# Mutating a minibinder against a Pseudomonas thioesterase

The target is a thioesterase from Pseudomonas, or possibly one domain of it. The site combines a largely hydrophobic helical patch with loops that carry polar, charged and nonpolar side chains.

Target sequence: MKKPQVFTLHFAGGNCYSYQFMKPELIDFDVVSIELPGRGKRIDEPLIRGFEAAAQDVFQQIVSQLSGSSFVLYGHSMGAVLGLKVARMLEDYAKRPSALIFTGHAGPKLVKYKNTAFLETQELKQVLLELGGLPESVIHNSELFTFFEPVIRADFEVAERADGYEFKPVDIPLHVVMGMEEEFSEKIDLWREYTTSRFHKKLLSGNHFFIHQHACEIAAIVKSVLSQED

Starting binder, 87 residues: MSDKEIRRIFKEGSQKIIEKAKGVLLKKDVRILEKIRKEELRGNPIVGAVRQILKAKELAAAAKDPEKKRQIKEILRDLVELFLEIQ

Computed backbone of the complex, before any changes:
């Protein structure tokens, strides 16, 4: 019997290692880390800057790696918005996941990163320091930052071009989690309209990258959906 | 991971990749990778890995011959894996 799968969709500036900190909690699952082009193992491919093109790339990667077992999509921030689009595509393709687990985003109606992709470099660095997701040692080293900057900007373009996209609801259980200190965490119920199935919400302590402090709680959601039903 | 361990991994890993690159890259380009290694072994090995990746990416993009391009992309992949190991 093949393990149930967890497809992870990284956040802006992320790569296939972005959720490695959660893997010890998910040892009973086949964790499939989706990576957009232009970074990590795909460093030699052109960056994608469009929302629909990014969703198509993710969709193709997921479809090519489906084992036939139950699976879930997990995405943080940009990965959550991409995940909703991709979930719609999978449902239309008759390959519906068992659940969606999205963190760090209040829903597609709320644009979080307006015009971030086009900020001057110093202002972009300040936004990234406030978000807390990229190490300060990377942000403060000009050669390291120059390496990541085009990837970060491309990913913010992807996330920001989701603004105004009309997301259709899916018939897939939806679990959403936000940090209590995040902007718009009080509006997490806005996600409810994007599922015609069960909706679950949770607030945990922390800022936008609260996920590093709550790997067990996030993994527990994955286990509750996959292990008990398989 | 300690700074000492990061420096050791970069020192050994970059050396192995440069030896492989001698069969693939022009001598002038190998010397650039060697210079980066020497400079950043005393400086910041993570910066060194990134600088070597950027150089290899540039060379892969410039290569016209498909077999040469494939070989350069193998060097690039090895450099990316080294970077991911030490970051």
């Amino acid at each position: 019997m093949k393990k149930p799968q967890v497809f992870t969709l990284h956040f802006a500036g992320g790569n296939c290692y972005s959720y490695q900190f959660m893997k010890p909690e998910l040892i009973d699952f086949d964790v499939v880390s989706i990576e957009l082009p232009g970074r990590g193992k795909r460093i030699d491919e052109p960056l994608i800057r469009g929302f629909e093109a990014a969703a198509q790339d993710v969709f193709q990667q997921i479809v090519s790696q489906l084992s036939g077992s139950s699976f879930v999509l997990y995405g943080h921030s940009m990965g959550a918005v991409l995940g909703l689009k991709v979930a719609r595509m999978l449902e239309d393709y008759a390959k519906r996941p068992s659940a969606l687990i999205f963190t760090g985003h209040a829903g597609p109606k709320l644009v979080k990163y307006k015009n971030t992709a086009f900020l001057e470099t110093q202002e972009l660095k300040q936004v990234l320091l406030e978000l807390g997701g990229l190490p300060e040692s990377v942000i403060h080293n000009s050669e390291l930052f120059t390496f990541f900057e085009p990837v970060i900007r491309a990913d913010f373009e992807v996330a920001e071009r989701a603004d105004g996209y009309e997301f259709k609801p899916v018939d897939i259980p939806l679990h959403v989690v936000m940090g209590m200190e995040e902007e718009f965490s009080e509006k997490i119920d806005l996600w409810r309209e994007y599922t015609t199935s069960r909706f679950h919400k949770k607030l945990l302590s922390g800022n936008h990258f609260f996920i590093h402090q709550h790997a067990c709680e996030i993994a527990a959601i994955v286990k509750s959906v996959l292990s008990q039903e398989d | 991971m300690s700074d000492k361990e990061i420096r050791r991994i970069f020192k050994e890993g970059s050396q192995k990749i440069i030896e492989k690159a001698k069969g693939v890259l022009l001598k002038k380009d190998v010397r650039i990778l060697e210079k980066i290694r020497k400079e950043e072994l005393r400086g910041n090995p993570i910066v060194g890995a990134v600088r070597q990746i950027l150089k290899a990416k540039e060379l892969a993009a410039a290569a016209k011959d498909p077999e040469k391009k494939r070989q350069i992309k193998e060097i690039l992949r090895d450099l990316v894996e080294l970077f991911l190991e030490i970051q």

All structures here are computer models, and every effect on binding is predicted from them rather than measured. Each step mutates the running best, initially the starting binder. Mutated positions always belong to the binder.

## 1. R77D

R77, on binder helix 4, has no stable contact with the target. Is the R77D variant predicted to bind less or more avidly than the running best?

Result: About equally avidly. D77 finds no lasting partner either, which may explain why reversing the charge matters little. R77 stays.

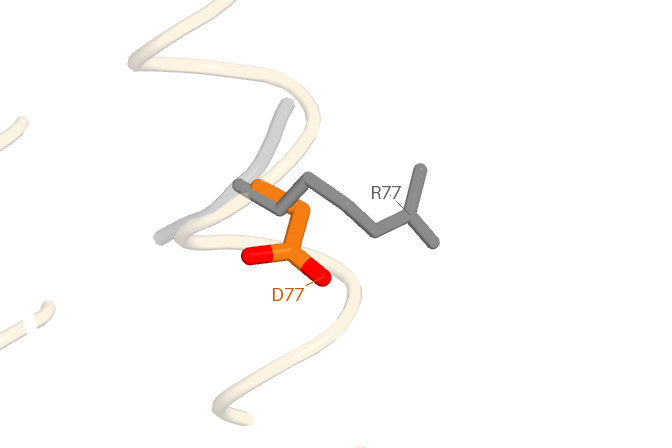
R77D, with the old side chain gray and the new one orange; target residues, blue in these close-ups, are too distant to appear here. These views use one predicted model apiece and draw its polar contacts as dashes; the text counts only contacts that most of the models share.

## 2. V50L and K73Y

V50 on helix 3 rests against target L144 and F147, and K73 on helix 4 against target D44. Is the predicted effect of V50L with K73Y on affinity positive, negative or null?

Result: Strongly negative, and the pair is dropped. No reliable bound arrangement emerges. Leucine may crowd the hydrophobic patch, or removing a positive charge beside D44 may be costly.

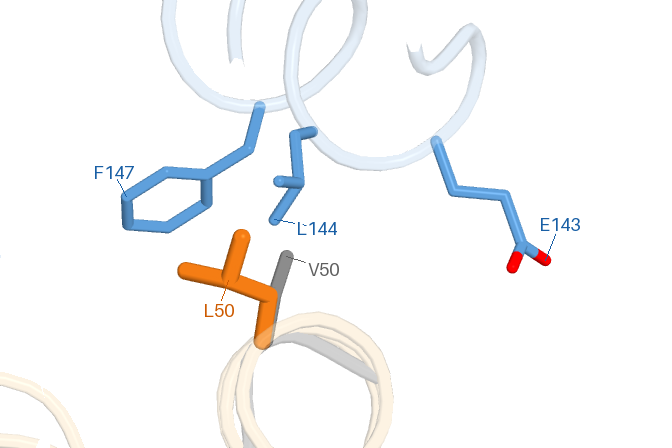
V50L, overlaid on the earlier design's pose, with target E143, L144 and F147.

## 3. V47I and K57M

On helix 3, V47 touches target E143 and L144, while K57 lies against target I43. Would the variant with V47I and K57M be expected to outcompete the running best?

Result: No, plausibly it would lose, so neither is kept. Its placement on the target is uncertain, and the extra bulk at 47 cannot be separated here from the lost charge at 57.

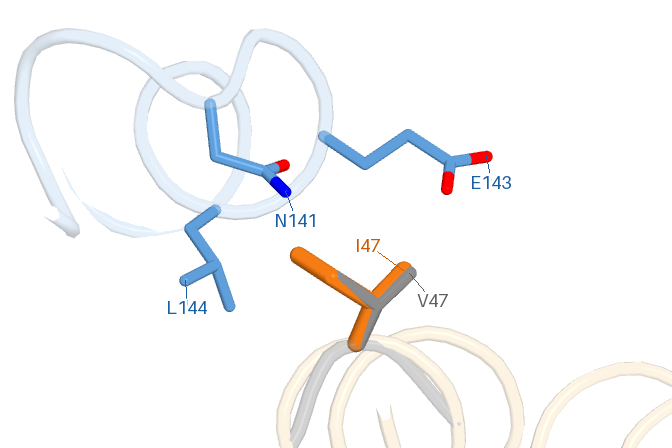
V47I, overlaid on the earlier design's pose, with target N141, E143 and L144.

## 4. L54I and E81W

L54 on helix 3 grazes target F147, and E81 on helix 4 just reaches target Y17 and K41. Is the variant with L54I and E81W a predicted improvement?

Result: No, it is a setback and is discarded. With no dependable model of the complex, the cause is unclear, though a bulky ring may suit K41 less than an acid does.

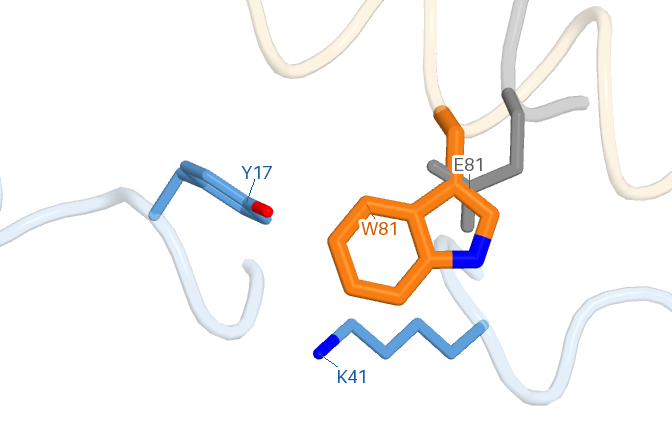
E81W with target Y17 and K41.

## 5. V47I

V47 sits against target E143 and L144. How does V47I alone change predicted binding?

Result: It leaves binding about as is, and valine stays. I47 touches target N141 and L144. Binder R77 gains a salt bridge to target D44, and binder E40 no longer lies near the like-charged target E143, yet neither brings a clear benefit. The loss in step 3 therefore probably comes from K57M or from the combination.

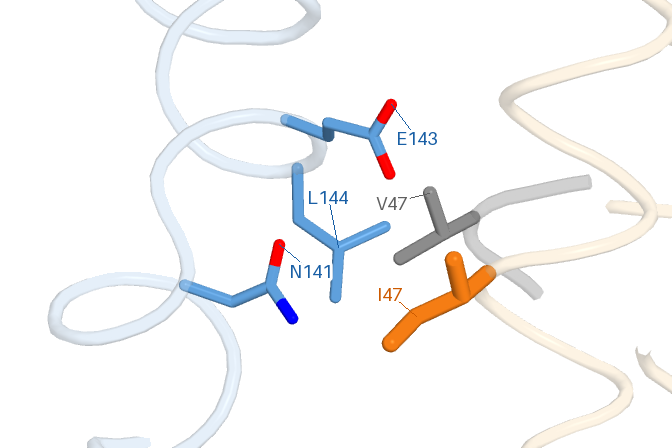
V47I with target N141, E143 and L144.

## 6. V50I and E81Y

V50 contacts target L144 and F147, while E81 brushes target Y17 and K41. After V50I and E81Y, does predicted binding go down?

Result: Yes, sharply, and both are dropped. The variant has no trustworthy placement. Crowding at 50 and loss of the acid near K41 are both possible causes.

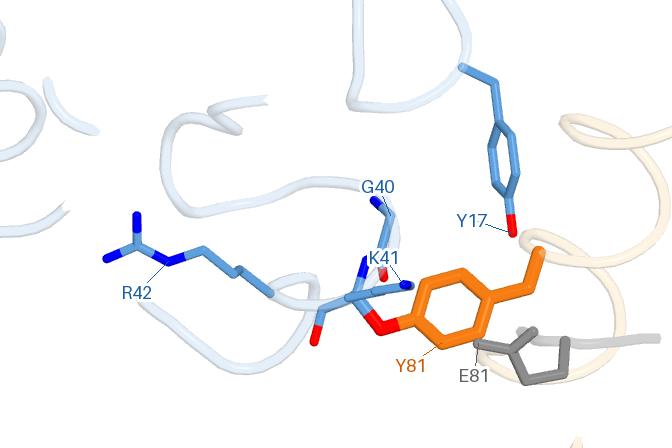
E81Y with target Y17, G40, K41 and R42.

## 7. V80I and E81D

V80 on helix 4 fits against target G40 and I43, and its neighbor E81 lightly touches target Y17 and K41. With V80I and E81D, is the design predicted to bind less or more avidly?

Result: Less avidly, so the running best stands. The bound geometry is uncertain. Glycine allows a close approach that may leave little room for isoleucine, but neither mutation is tested alone.

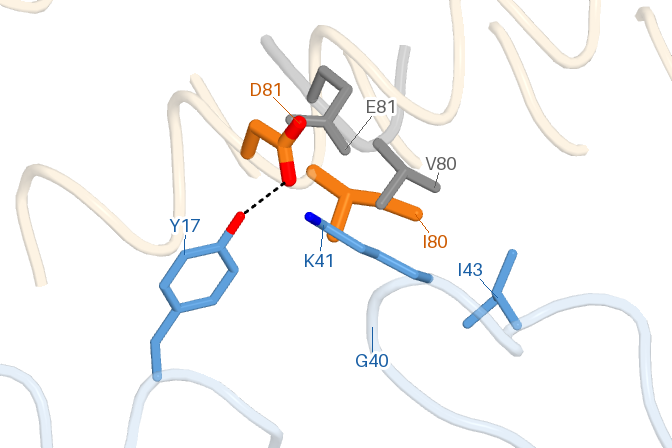
V80I and E81D with target Y17, G40, K41 and I43.

## 8. V50L and L76K

V50 meets target L144 and F147, and L76 on helix 4 covers target I43. Is the computed effect of V50L with L76K positive, negative or null?

Result: Strongly negative, with no convincing complex, and the pair is dropped. Lysine may be a poor partner for nonpolar I43. All three variants that enlarge V50 fare badly, suggesting a tight space, although each carries a second mutation.

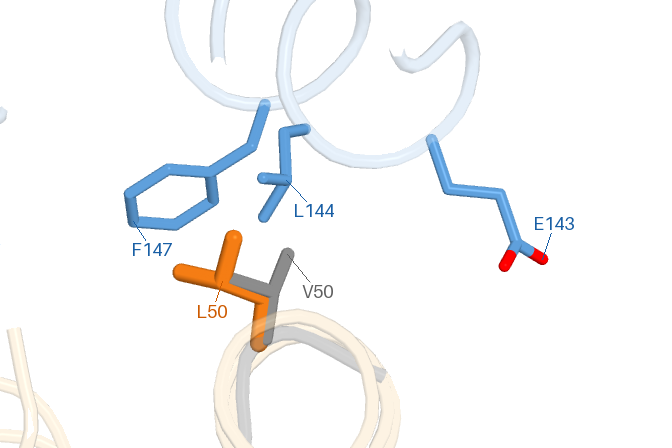
V50L, superimposed on the earlier design's pose, beside target E143, L144 and F147.

## 9. R77D and E81D

R77 lacks a steady partner, and E81 only skims target Y17 and K41. Would the variant with R77D and E81D be expected to outcompete the running best?

Result: Yes, plausibly it would, and it becomes the running best. Both aspartates, one helical turn apart, form salt bridges with target K41. Since R77D alone is neutral, the gain likely depends on D81, by itself or with D77.

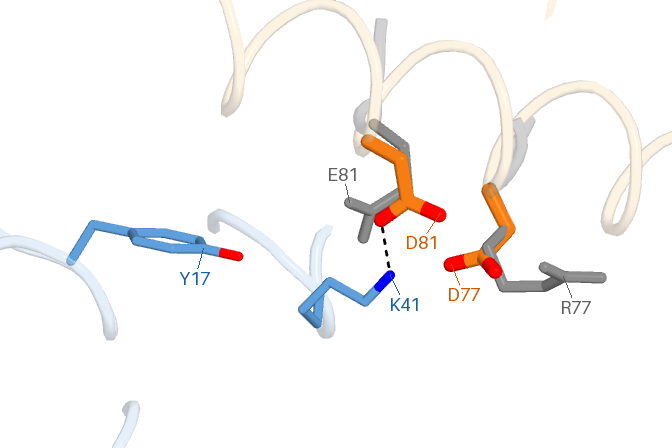
E81D and R77D with target Y17 and K41.

## 10. A60H

A60 on helix 3 makes no lasting contact with the target. Is the A60H variant a predicted improvement over the running best?

Result: Yes, a large one, and it is carried forward. H60 lies against target D44, probably spanning a gap that alanine cannot. Binder K73 gains a hydrogen bond to the backbone of target K41. Meanwhile, binder D77 trades its salt bridge with K41 for simple packing, and binder V80 loses touch with target I43.

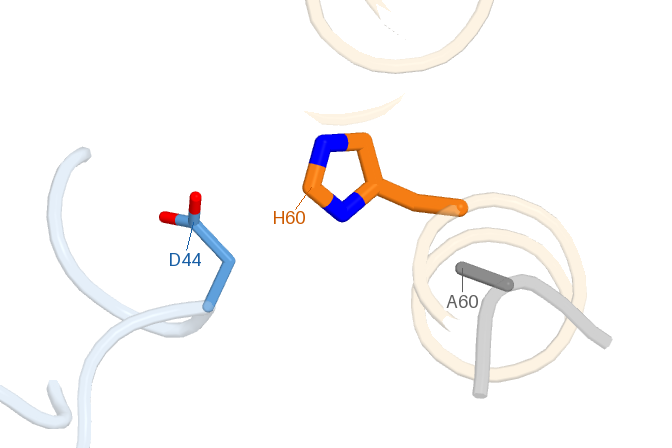
A60H with target D44.

## 11. V47N

V47 rests on target E143 and L144. Briefly, how does V47N change modelled binding?

Result: It erodes binding severely, so valine stays. N47 hydrogen-bonds to target N141 and E143 and still leans on E143, but both it and binder V50 lose contact with L144. The new polar bonds, which must compete with water, apparently cannot repay the lost hydrophobic packing.

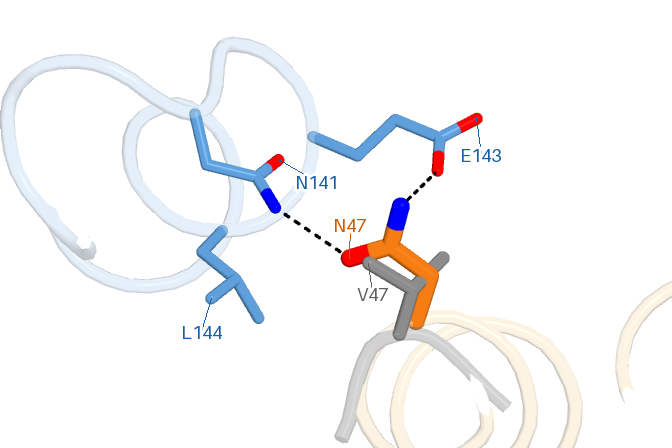
V47N with target N141, E143 and L144.

## 12. D81E

D81 forms a salt bridge with target K41. After D81E restores the starting residue, does predicted binding go down?

Result: Yes, it goes down, and D81 is retained. E81 keeps the salt bridge and adds a hydrogen bond to target Y17, so the contacts do not explain the loss. The longer, more flexible glutamate may cost more to hold in place.

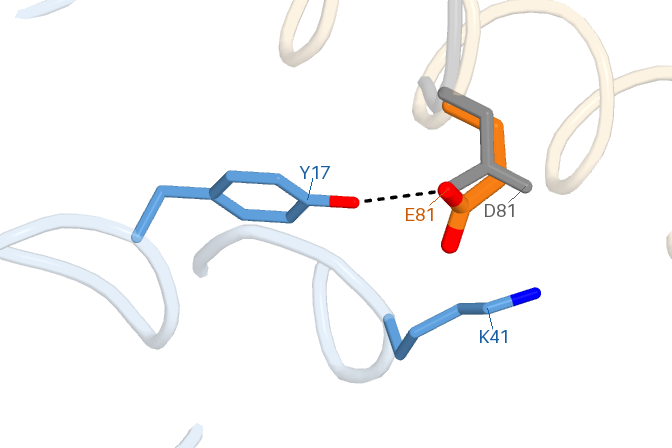
D81E with target Y17 and K41.

## 13. I46H and L84Y

I46 on helix 3 touches target L144, and L84 on helix 4 touches target Y17. Is the variant with I46H and L84Y predicted to bind less or more avidly?

Result: More avidly, and both are kept. H46 still meets L144, while Y84 lies against target N15 and Y17 and hydrogen-bonds to N15. Binder D81 gains a hydrogen bond to Y17, though binder F83 loses target F147. Tyrosine's ring and hydroxyl seem suited to this partly polar loop, but the credit belongs to the pair.

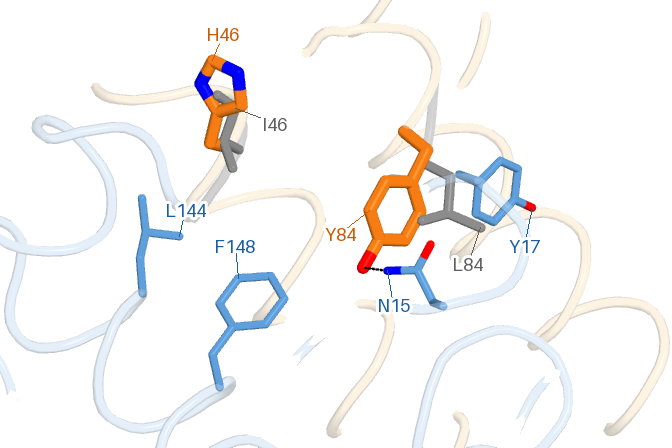
L84Y and I46H with target N15, Y17, L144 and F148.

## 14. R51K

R51 on helix 3 makes only glancing contact with target E143. Is the predicted effect of R51K on affinity positive, negative or null?

Result: Roughly null, so arginine stays. K51 forms a salt bridge with E143, but exchanging one positive side chain for another may change the overall attraction little.

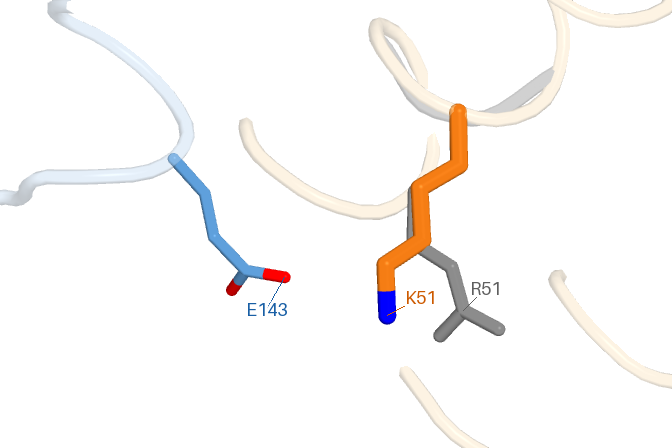
R51K with target E143.

## 15. Q87L

Q87, in the loop that ends the binder, has no consistent target contact. Would the Q87L variant be expected to outcompete the running best?

Result: Yes, plausibly it would, and it takes over. L87 only grazes target V138 and F148. Elsewhere, binder R51 settles against target E143 in a salt bridge, and binder F83 regains target F147. The benefit may come from better seating as well as from extending the nonpolar surface.

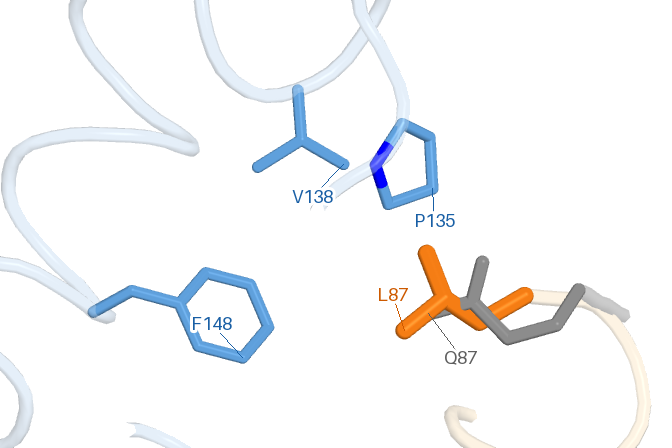
Q87L with target P135, V138 and F148.

## 16. L76Y and D77Q

L76 lies against target I43, and D77 against target K41. Is the variant with L76Y and D77Q a predicted improvement?

Result: No, it is a large setback and is discarded. Y76 still meets I43, but Q77 hardly reaches K41. Binder K73 loses its hydrogen bond to the K41 backbone and its packing against target D44, while binder V80 loses a contact with target Y17. Added bulk, lost charge or both may unseat helix 4.

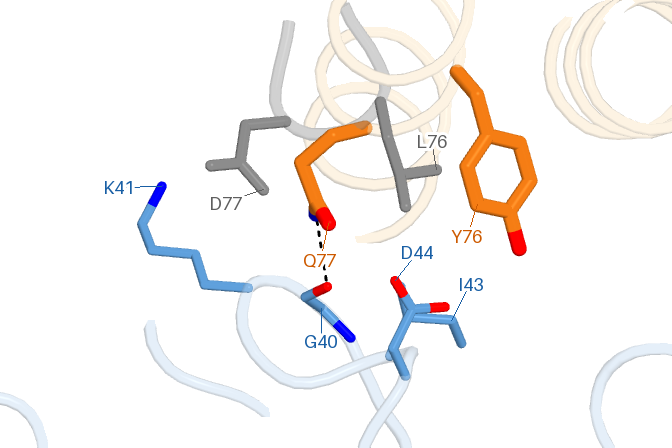
L76Y and D77Q with target G40, K41, I43 and D44.

## 17. A61K

A61 on helix 3 has no regular partner on the target. How does A61K change predicted binding?

Result: It leaves binding essentially as is and is not adopted. K61 makes no stable contact either, so this position probably lies outside the interface.

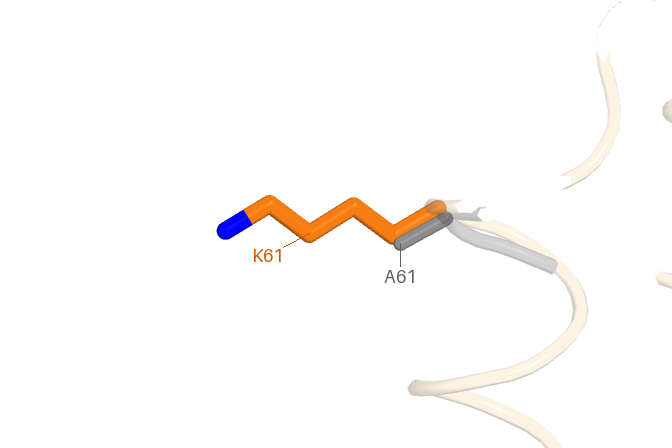
A61K, with no target residue near enough to be drawn.

## 18. H60L

H60 rests against target D44. After H60L, does predicted binding go down?

Result: No, it stays about level, and histidine remains. L60 also lies against D44. This suggests that the gain over alanine comes from filling space more than from histidine's polar chemistry.

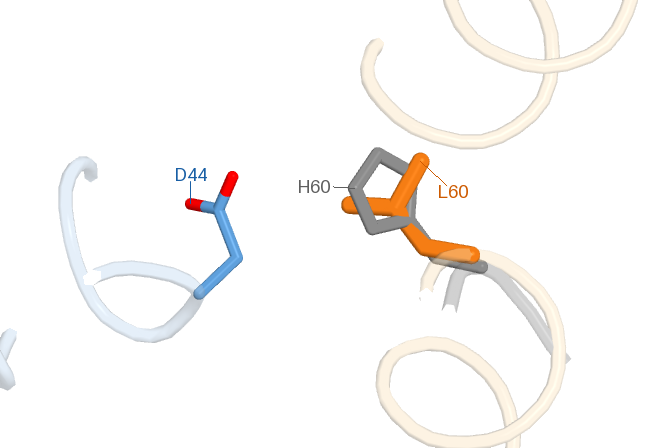
H60L with target D44.

## The overall best design

The best design comes from step 15 and carries I46H, A60H, R77D, E81D, L84Y and Q87L. It is predicted to bind far better than the start, with a confidently modelled interface.

Final sequence: MSDKEIRRIFKEGSQKIIEKAKGVLLKKDVRILEKIRKEELRGNPHVGAVRQILKAKELHAAAKDPEKKRQIKEILDDLVDLFYEIL

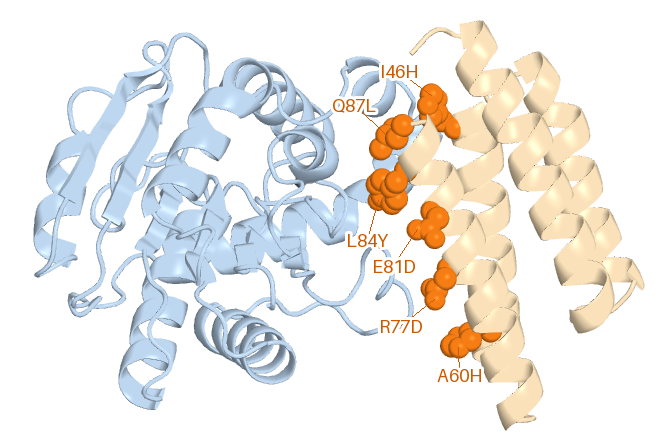
The whole final complex, with the target pale blue, the binder pale orange and side chains that differ from the start as orange spheres.

## What this target wants from a binder

The predictions favor nonpolar cover for target L144, F147 and F148. Binder V47, V50, I53, L54 and F83 supply most of it, with H46 alongside and L87 at the rim. Position 47 accepts valine or isoleucine, and either arginine or lysine at 51 can pair with target E143.

Against the target's loops, the models favor a short acid at binder 81 for target K41, accompanied by D77, and a side chain the size of histidine or leucine at 60 to reach target D44. Binder K73 holds the K41 backbone and D44, while binder K57 and L76 cover target I43. Binder V80 fits against target Y17 and G40, and Y84, tested only with H46, engages target N15, Y17 and F148.

The predictions argue against asparagine at binder 47 and glutamate at 81, even though both add hydrogen bonds. Less certainly, because these mutations come in pairs, they also disfavor enlarging V50 or V80, placing an aromatic ring at 81, and replacing K57, K73 or L76.